User: The target is ErpA, a putative iron-sulfur cluster insertion protein from Archaea: MIEITDAAASELKQILESEKKSDHGLRIFAAGMGCSGVQYGLTLEKSPKSDDTVLESNGIKIFFNKDLQEDIDEFKIDYIDNDHGKGFIIDNPNARCGSGCGSCG

The starting binder is a nanobody: QVQLQESGGGLVQAGGSLRLSCAASGSTYRINAMGWYRQAPGKQRELVAVIRGGRANYADSVKGRFTISRDNAKNTVYLQMDSLRPEDTAVYYCNAAVGPRVPLHYWGQGTQVTVSS

A model of the two together, with the target as the first chain:
């Protein structure tokens, strides 16, 4: 099941409030294809579509297309703030399995 | 927050051309990339073109026919669409990717492009 950390949820709630979108949820979508596979993006949306999965984690409503279910199921959305910058990240434990990762890196 | 306003859509004959425009306003200093996605009826929204730091990338289906460009001073992105085909018919959405790492995406309301044969 997808998770949102406290740090990410706090940042999202601040963004939702500042944009007056408190009734919105977070859509995770396939934004394109990169060297390591699908590149995911985040967007704020008011309503799910008819073919979405709808979940709630850490007070944030989450929408994603049912076709992405297996890809997203174990995602962890975090927000980091370190010496190299700050931003949202997606931690995918399925990419951490002990068998072959993508050759691209 | 970022607001996006598209213009330039419409009806055109196959082989014709259209130019889409999208102006960004609000907290535009945080925009890392701008681009265009499209969604045909019954299909998922798909990437058409994106421009980041002057570097353009295109979906294979439009490469050679579409050209994305950006006017940084106006925070406006353009999509020049040439040699249009009926399969290019879709709602075209402007997109702005905000923030580093996994970006938060902002969208316009969409503009209909219809290519008749």
């Amino acid at each position: 099941m997808i998770e949102i950390t406290d740090a990410a949820a706090s940042e999202l709630k601040q963004i939702l409030e500042s944009e007056k979108k408190s009734d919105h949820g977070l859509r995770i979508f396939a934004a394109g294809m990169g060297c390591s596979g699908v590149q995911y993006g985040l967007t704020l949306e008011k309503s799910p579509k008819s073919d979405d999965t709808v979940l709630e984690s850490n007070g944030i409503k989450i929408f994603f297309n049912k076709d992405l279910q297996e890809d997203i199921d174990e995602f962890k959305i975090d927000y980091i703030d370190n010496d190299h910058g700050k931003g949202f990240i997606i931690d995918n434990p399925n990419a951490r399995c002990g068998s072959g990762c993508g050759s691209c890196g | 927050q970022v607001q996006l306003q598209e213009s330039g859509g419409g009806l055109v004959q196959a082989g014709g051309s259209l130019r889409l425009s999208c102006a960004a306003s609000g907290s535009t200093y945080r925009i890392n990339a701008m681009g265009w996605y499209r969604q045909a009826p019954g299909k998922q929204r798909e990437l058409v073109a994106v421009i980041r730091g002057g570097r353009a990338n295109y979906a294979d289906s439009v490469k050679g026919r579409f050209t994305i460009s950006r006017d940084n001073a106006k925070n406006t992105v353009y999509l020049q669409m040439d040699s249009l085909r009926p399969e290019d018919t879709a709602v075209y959405y402007c997109n702005a990717a905000v923030g580093p790492r996994v970006p938060l995406h902002y969208w316009g309301q969409g503009t209909q492009v219809t290519v008749s044969s």

How does it sit on the target?

Advisor: All structures and binding effects here are computed predictions and may be mistaken. Numbering runs sequentially along each chain, without an antibody scheme.

The binder's CDR3 loop lies along the target's strands. The backbones of binder Pro103 and His105 hydrogen-bond with that of target Leu42, and Val102 pairs with target Phe88. Binder Arg101, Val102 and Leu104 cover largely hydrophobic surface, while Tyr106 meets Glu19 on a target helix. From the framework, Tyr37 and Trp107 rest against target Phe29.

User: What does His105Val do to this first baseline?

Advisor: The variant comes out far behind in the prediction, with no dependable placement on the target. Binder His105 lies against target Phe29 and Gly41, and its backbone bonds to Leu42 and Thr43. A short, branched valine probably cannot cover that surface as a flat ring does.

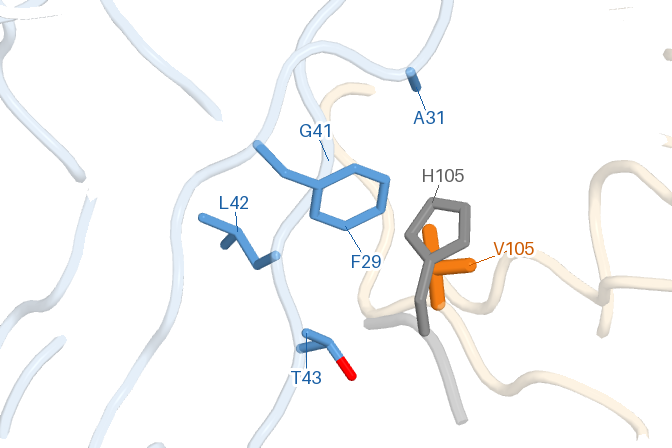
His105Val near target Phe29, Gly41 and Leu42, with the old side chain gray, the new one orange and target residues blue. In every panel, a dashed line is a polar contact in that particular model; the text counts only contacts that most of the models share.

User: What about Arg101Gln?

Advisor: It underperforms in silico. Arginine reaches target Ile80 and Ile89, whereas glutamine touches only Ile89, and binder Tyr37 also loses target Phe29. Arginine's longer stem may be what suits these hydrophobic neighbours.

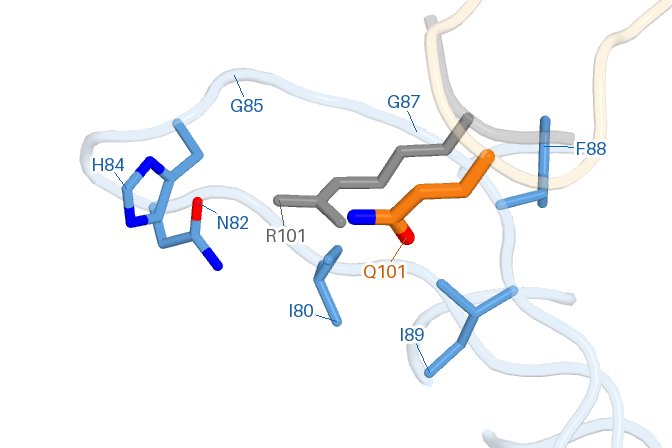
Arg101Gln near target Ile80 and Ile89.

User: And Val98Leu, Val102Gly and Pro103Lys together?

Advisor: This variant comes out ahead in the prediction and becomes the baseline. Lys103 keeps the backbone bond to target Leu42, lies against Phe88 and Ile90, and hydrogen-bonds to the backbone of Tyr40. Lysine plausibly suits the spot by offering a greasy stem with a polar tip.

Gly102 gives up valine's contacts, and binder position 98 has no lasting contact either way. The pose shifts, bringing binder Tyr29 to target Glu11, Tyr79 and Lys86, while Leu104 leaves target Ile15 and Thr43. No single swap can be credited.

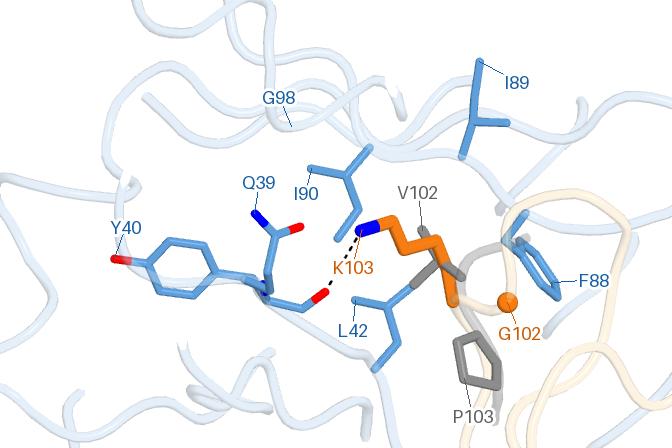
Pro103Lys and Val102Gly near target Tyr40, Leu42, Phe88 and Ile90.

User: How does Tyr106Lys fare?

Advisor: It is expected to hurt. Tyrosine both rests on target Glu19 and hydrogen-bonds to it. Lysine forms a salt bridge there, but also brings its positive charge close to target Lys21. That repulsion and the missing ring may outweigh the new charge pair.

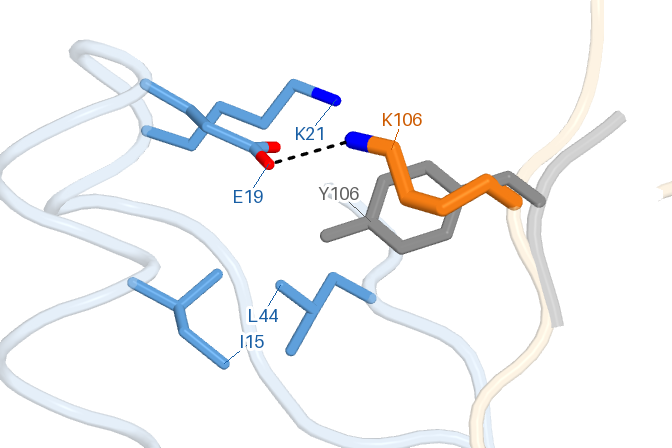
Tyr106Lys near target Glu19 and Lys21.

User: What happens with Pro100Phe?

Advisor: The variant outperforms in silico and takes over as the baseline. Proline touches target Gly85 and Lys86. Phenylalanine keeps both, extends to Ile80 and Ile89, and adds a backbone hydrogen bond with Lys86. Proline has no amide hydrogen to donate, so freeing the backbone may matter alongside the added hydrophobic contact.

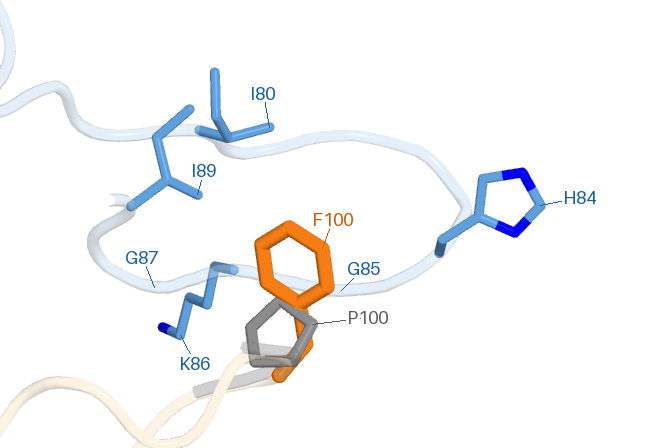
Pro100Phe near target Ile80, Gly85, Lys86 and Ile89.

User: What about combining Arg101Met, His105Leu and Tyr106Phe?

Advisor: That variant is much less likely to bind, by the model, which finds no reliable arrangement for it. It removes the arginine beside target Ile89, the histidine over Phe29 and Gly41, and the hydroxyl facing Glu19. Their separate costs cannot be read from this result.

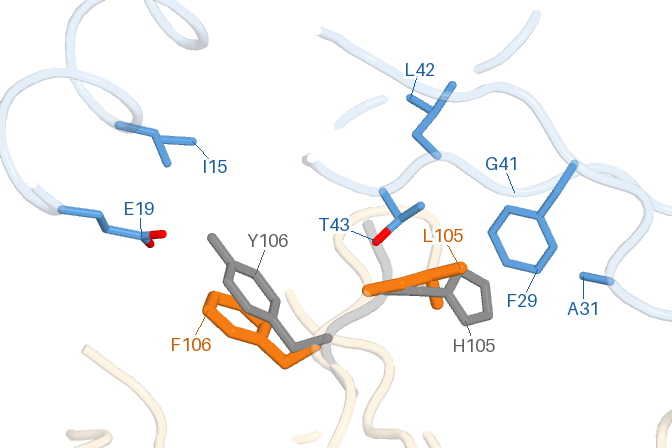
His105Leu and Tyr106Phe laid onto the earlier pose, near target Glu19, Phe29 and Gly41.

User: And Phe100Val with Lys103Met and His105Ser?

Advisor: The combination comes out behind in the prediction. All three positions keep their backbone pairing, but Val100 no longer reaches target Ile89, and Ser105 loses Gly41. Met103 picks up Ile89 while dropping the hydrogen bond to target Tyr40. Backbone pairing alone seems insufficient to preserve the fit.

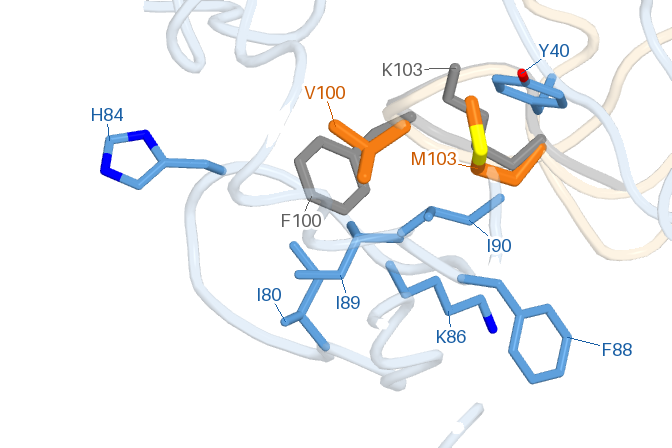
Lys103Met and Phe100Val near target Tyr40, Ile80, Phe88 and Ile89.

User: What does His105Leu do alone?

Advisor: It is expected to give a weaker binder. Leucine keeps target Phe29 and the backbone bonds to Leu42 and Thr43 but, like serine, misses Gly41. Glycine has no side chain, so it leaves a shallow surface that a flat ring may cover more closely.

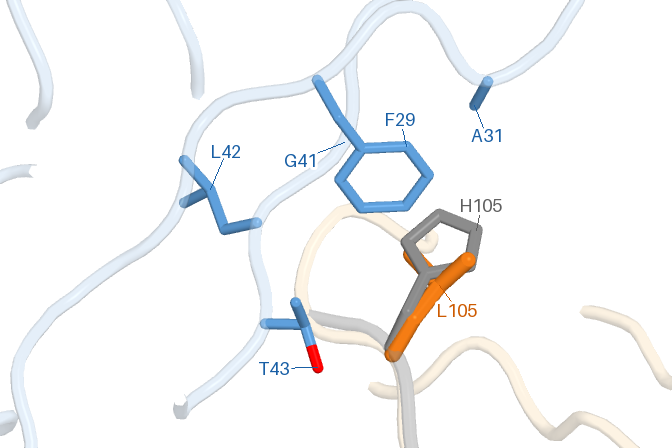
His105Leu near target Phe29, Gly41 and Thr43.

User: How about Tyr29Arg, Arg101Leu and Tyr106Gly?

Advisor: Together they underperform badly in silico, and the binder's position becomes uncertain. In the baseline, binder Tyr29 bonds to target Glu11 and touches Ile15, Tyr79 and Lys86, while Arg101 meets Ile89 and Tyr106 holds Glu19. Losing both tyrosines may loosen the hold on the helix, though no swap is isolated.

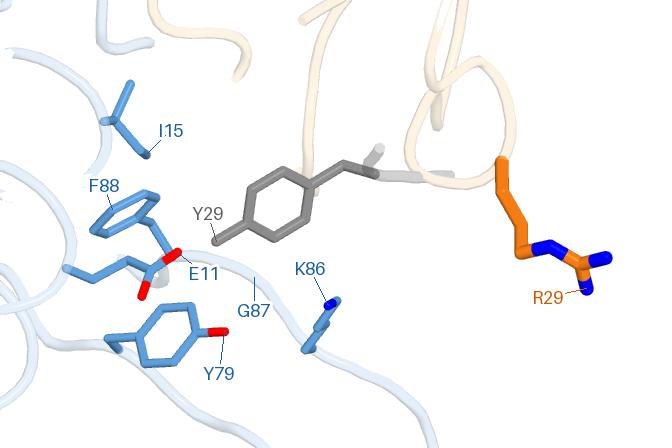
Tyr29Arg laid onto the earlier pose, near target Glu11, Ile15, Tyr79 and Lys86.

User: What is the effect of Gly99Ala?

Advisor: This swap is expected to hurt. Glycine only grazes target Lys86 and Gly87, and alanine makes no lasting contact. Binder Arg101 gains target Ile15, a salt bridge with Glu19 and a backbone bond with Phe88, but binder Tyr29 loses target Glu11, Tyr79 and Lys86. Even a methyl group appears to rearrange the loop.

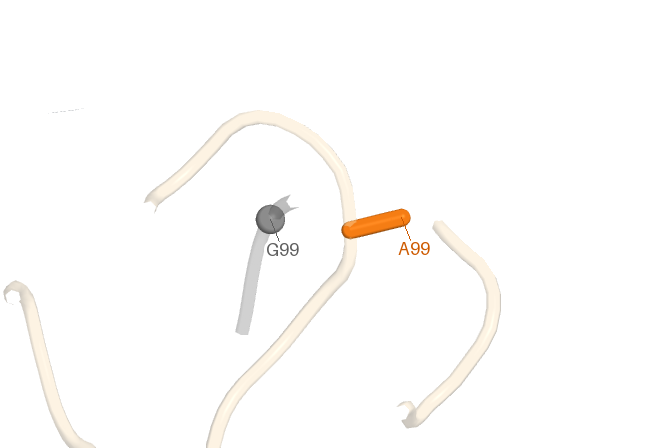
Gly99Ala, with the old binder laid onto the new pose and no target residue close enough to draw.

User: And Gly99Ser?

Advisor: It comes out behind in the prediction too. Serine finds no steady partner, the pose shifts, and binder Arg101 and Tyr29 make the same trade as with alanine. Since polar and nonpolar swaps behave alike, the position may need glycine's small size or backbone freedom.

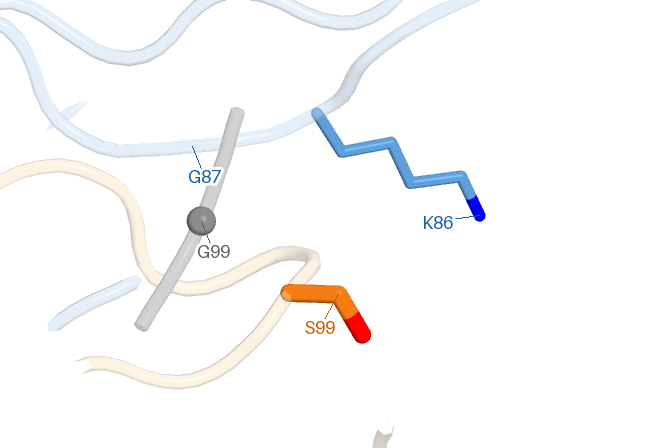
Gly99Ser near target Lys86 and Gly87.

User: What comes of Tyr29His, Phe100Arg and Lys103Arg?

Advisor: The variant is expected to be a stronger binder, and it becomes the baseline. Arg100 gives up phenylalanine's packing, keeps the backbone bond with target Lys86, and adds a hydrogen bond to the backbone of His84. Arg103 keeps lysine's contacts and also bonds to the backbone of target Gly105. Binder His29 has no lasting contact, but neighbouring Arg30 now bonds to the backbone of target Lys86.

Arginine's tip carries several hydrogen-bond donors, which plausibly suits exposed backbone carbonyls, although the gain belongs to the three swaps as a set.

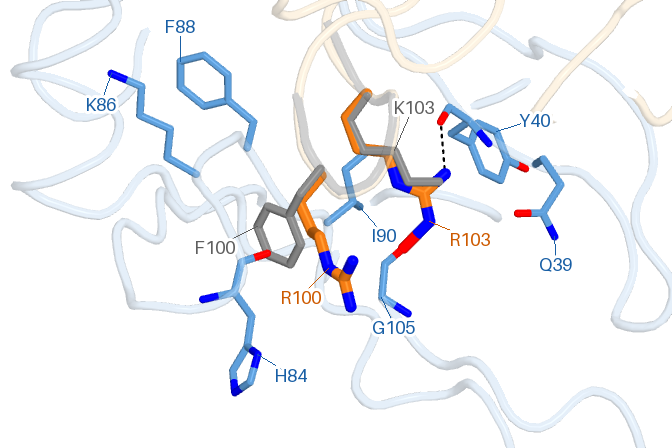
Lys103Arg and Phe100Arg near target Tyr40, His84, Lys86 and Gly105.

User: What does Gly99Glu do?

Advisor: By the model, it makes binding much less likely. Glutamate presses against target Lys86 and Gly87 without forming a salt bridge. Binder Arg30 loses its bond to target Lys86, and Arg103 its bond to target Gly105. As with alanine and serine, a side chain here seems to disturb contacts elsewhere.

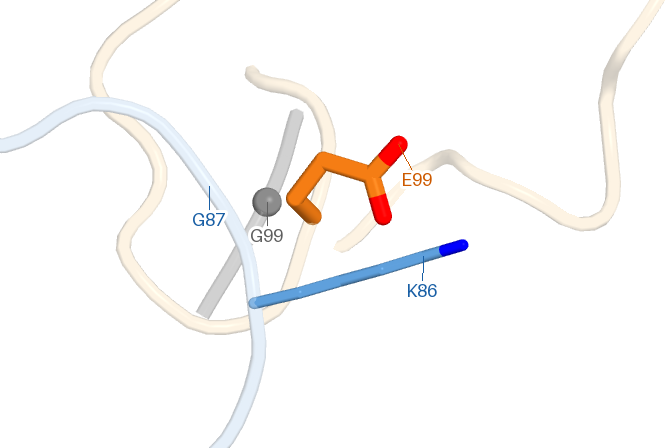
Gly99Glu near target Lys86 and Gly87.

User: How does Tyr106His compare with the baseline?

Advisor: It falls far behind in the prediction. The shorter ring only brushes target Glu19, and the hydrogen bond disappears. Binder Arg30 and Arg103 also lose their bonds to target Lys86 and Tyr40, respectively. Tyrosine's reach may help steady the wider interface.

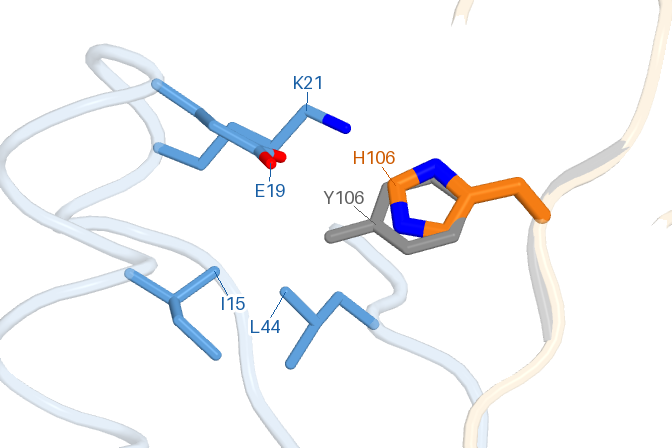
Tyr106His near target Ile15 and Glu19.

User: And Tyr106Thr?

Advisor: Threonine underperforms in silico. It has a hydroxyl but is apparently too short to engage target Glu19, and the same bonds from binder Arg30 and Arg103 are lost. The contacts do not explain why it costs less than histidine.

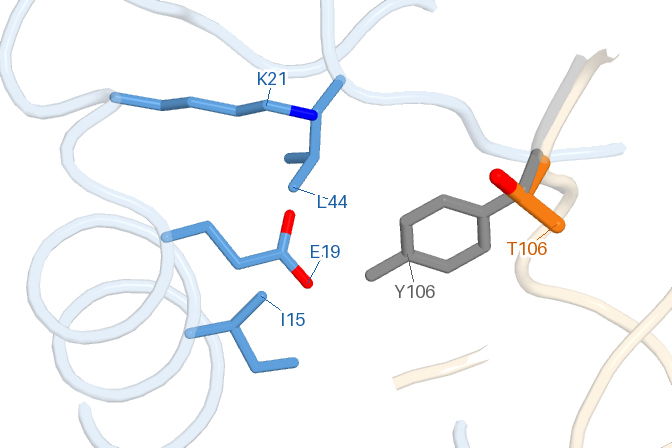
Tyr106Thr near target Glu19 and Lys21.

User: What about His105Val on the current baseline?

Advisor: It is expected to hurt greatly, again leaving no trustworthy pose. The contacts added elsewhere in the loop apparently cannot make up for losing the ring over target Phe29 and Gly41.

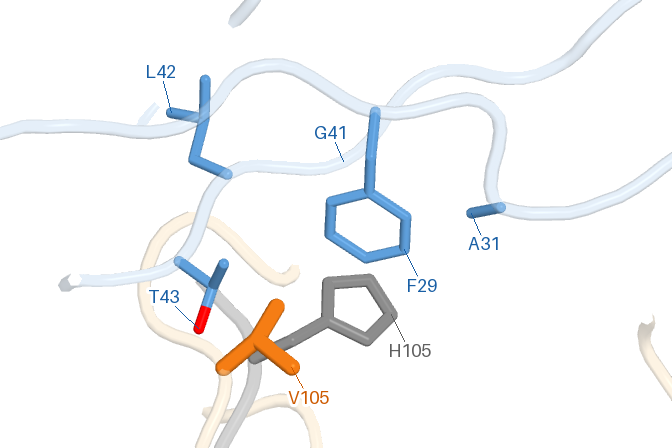
His105Val laid onto the earlier pose, near target Phe29, Gly41 and Leu42.

User: What happens with Arg100Tyr, Arg101Leu and His105Ala?

Advisor: The prediction puts this variant far behind and cannot place it reliably. It removes the arginine that bonds to target His84, another that only skims the area around Ile89, and the histidine on Phe29 and Gly41. Earlier single swaps make the histidine a suspect, but the effects are not separable here.

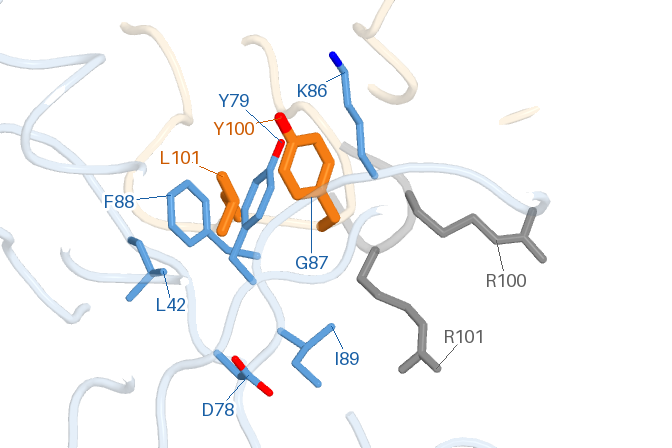
Arg100Tyr and Arg101Leu laid onto the earlier pose, near target Lys86, Phe88 and Ile89.

User: And Ala33Ser, Arg103Val and His105Ile?

Advisor: The result is expected to be a much weaker binder, with no well-defined pose. Binder Ala33 has no regular target contact to lose. The other swaps put short, branched side chains at both positions that pair with target Leu42, probably sacrificing arginine's reach and histidine's flat face.

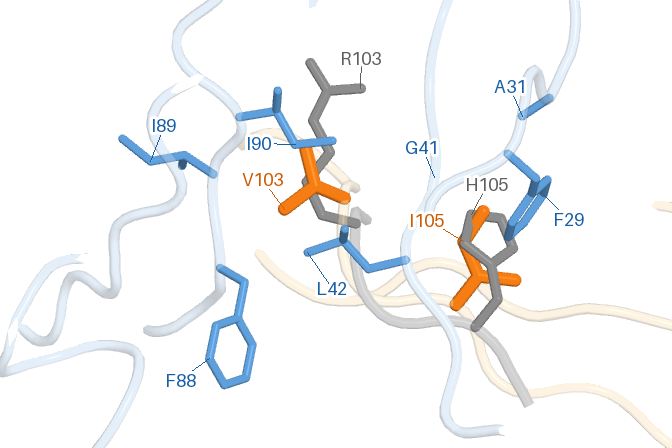
Arg103Val and His105Ile near target Phe29, Gly41, Leu42 and Phe88.

User: What does Arg103Gly do?

Advisor: It underperforms by a wide margin in silico. Glycine keeps the backbone bond with target Leu42 but loses the packing on Phe88 and Ile90 and the bonds to target Tyr40 and Gly105. Binder Arg100 also lets go of target His84 and Lys86. New contacts from binder Arg101 and Leu104 do not compensate, suggesting that the side chain at 103 anchors the loop.

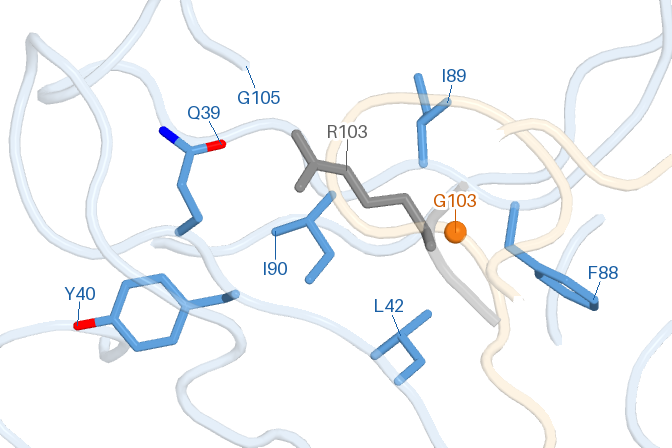
Arg103Gly near target Tyr40, Phe88, Ile90 and Gly105.

User: Which design is best overall?

Advisor: The one carrying Tyr29His, Val98Leu, Pro100Arg, Val102Gly and Pro103Arg relative to the start. It comes out far ahead of the starting design in the prediction, with a confidently modelled interface: QVQLQESGGGLVQAGGSLRLSCAASGSTHRINAMGWYRQAPGKQRELVAVIRGGRANYADSVKGRFTISRDNAKNTVYLQMDSLRPEDTAVYYCNAALGRRGRLHYWGQGTQVTVSS

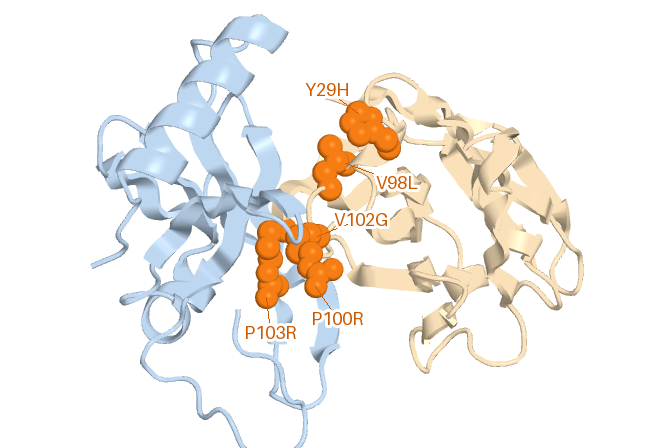
The final complex, with the target pale blue, the binder pale orange and side chains that differ from the start as orange spheres.

User: So what does this target want from a binder?

Advisor: The predictions favor a CDR3 that pairs its backbone with target Leu42 and Lys86 and carries well-matched side chains. At binder position 103, that means a long stem across target Phe88 and Ile90, ending in a donor for backbone carbonyls. At 105 they favor histidine's flat ring over target Phe29 and Gly41, and at 106 a tyrosine that both touches and bonds to Glu19.

Position 100 accepts different chemistry: phenylalanine against the target's isoleucines or, alongside other swaps, arginine reaching the backbone of His84. Binder Arg30, Tyr37, Leu104 and Trp107 provide supporting contacts, though none is varied here.

The predictions argue against proline at 100, glutamine in place of Arg101, stripping the side chain from 103, aliphatic replacements at 105, and lysine or shorter residues at 106. They also favor keeping Gly99: it hardly touches the target, yet every side chain tried there is expected to weaken binding.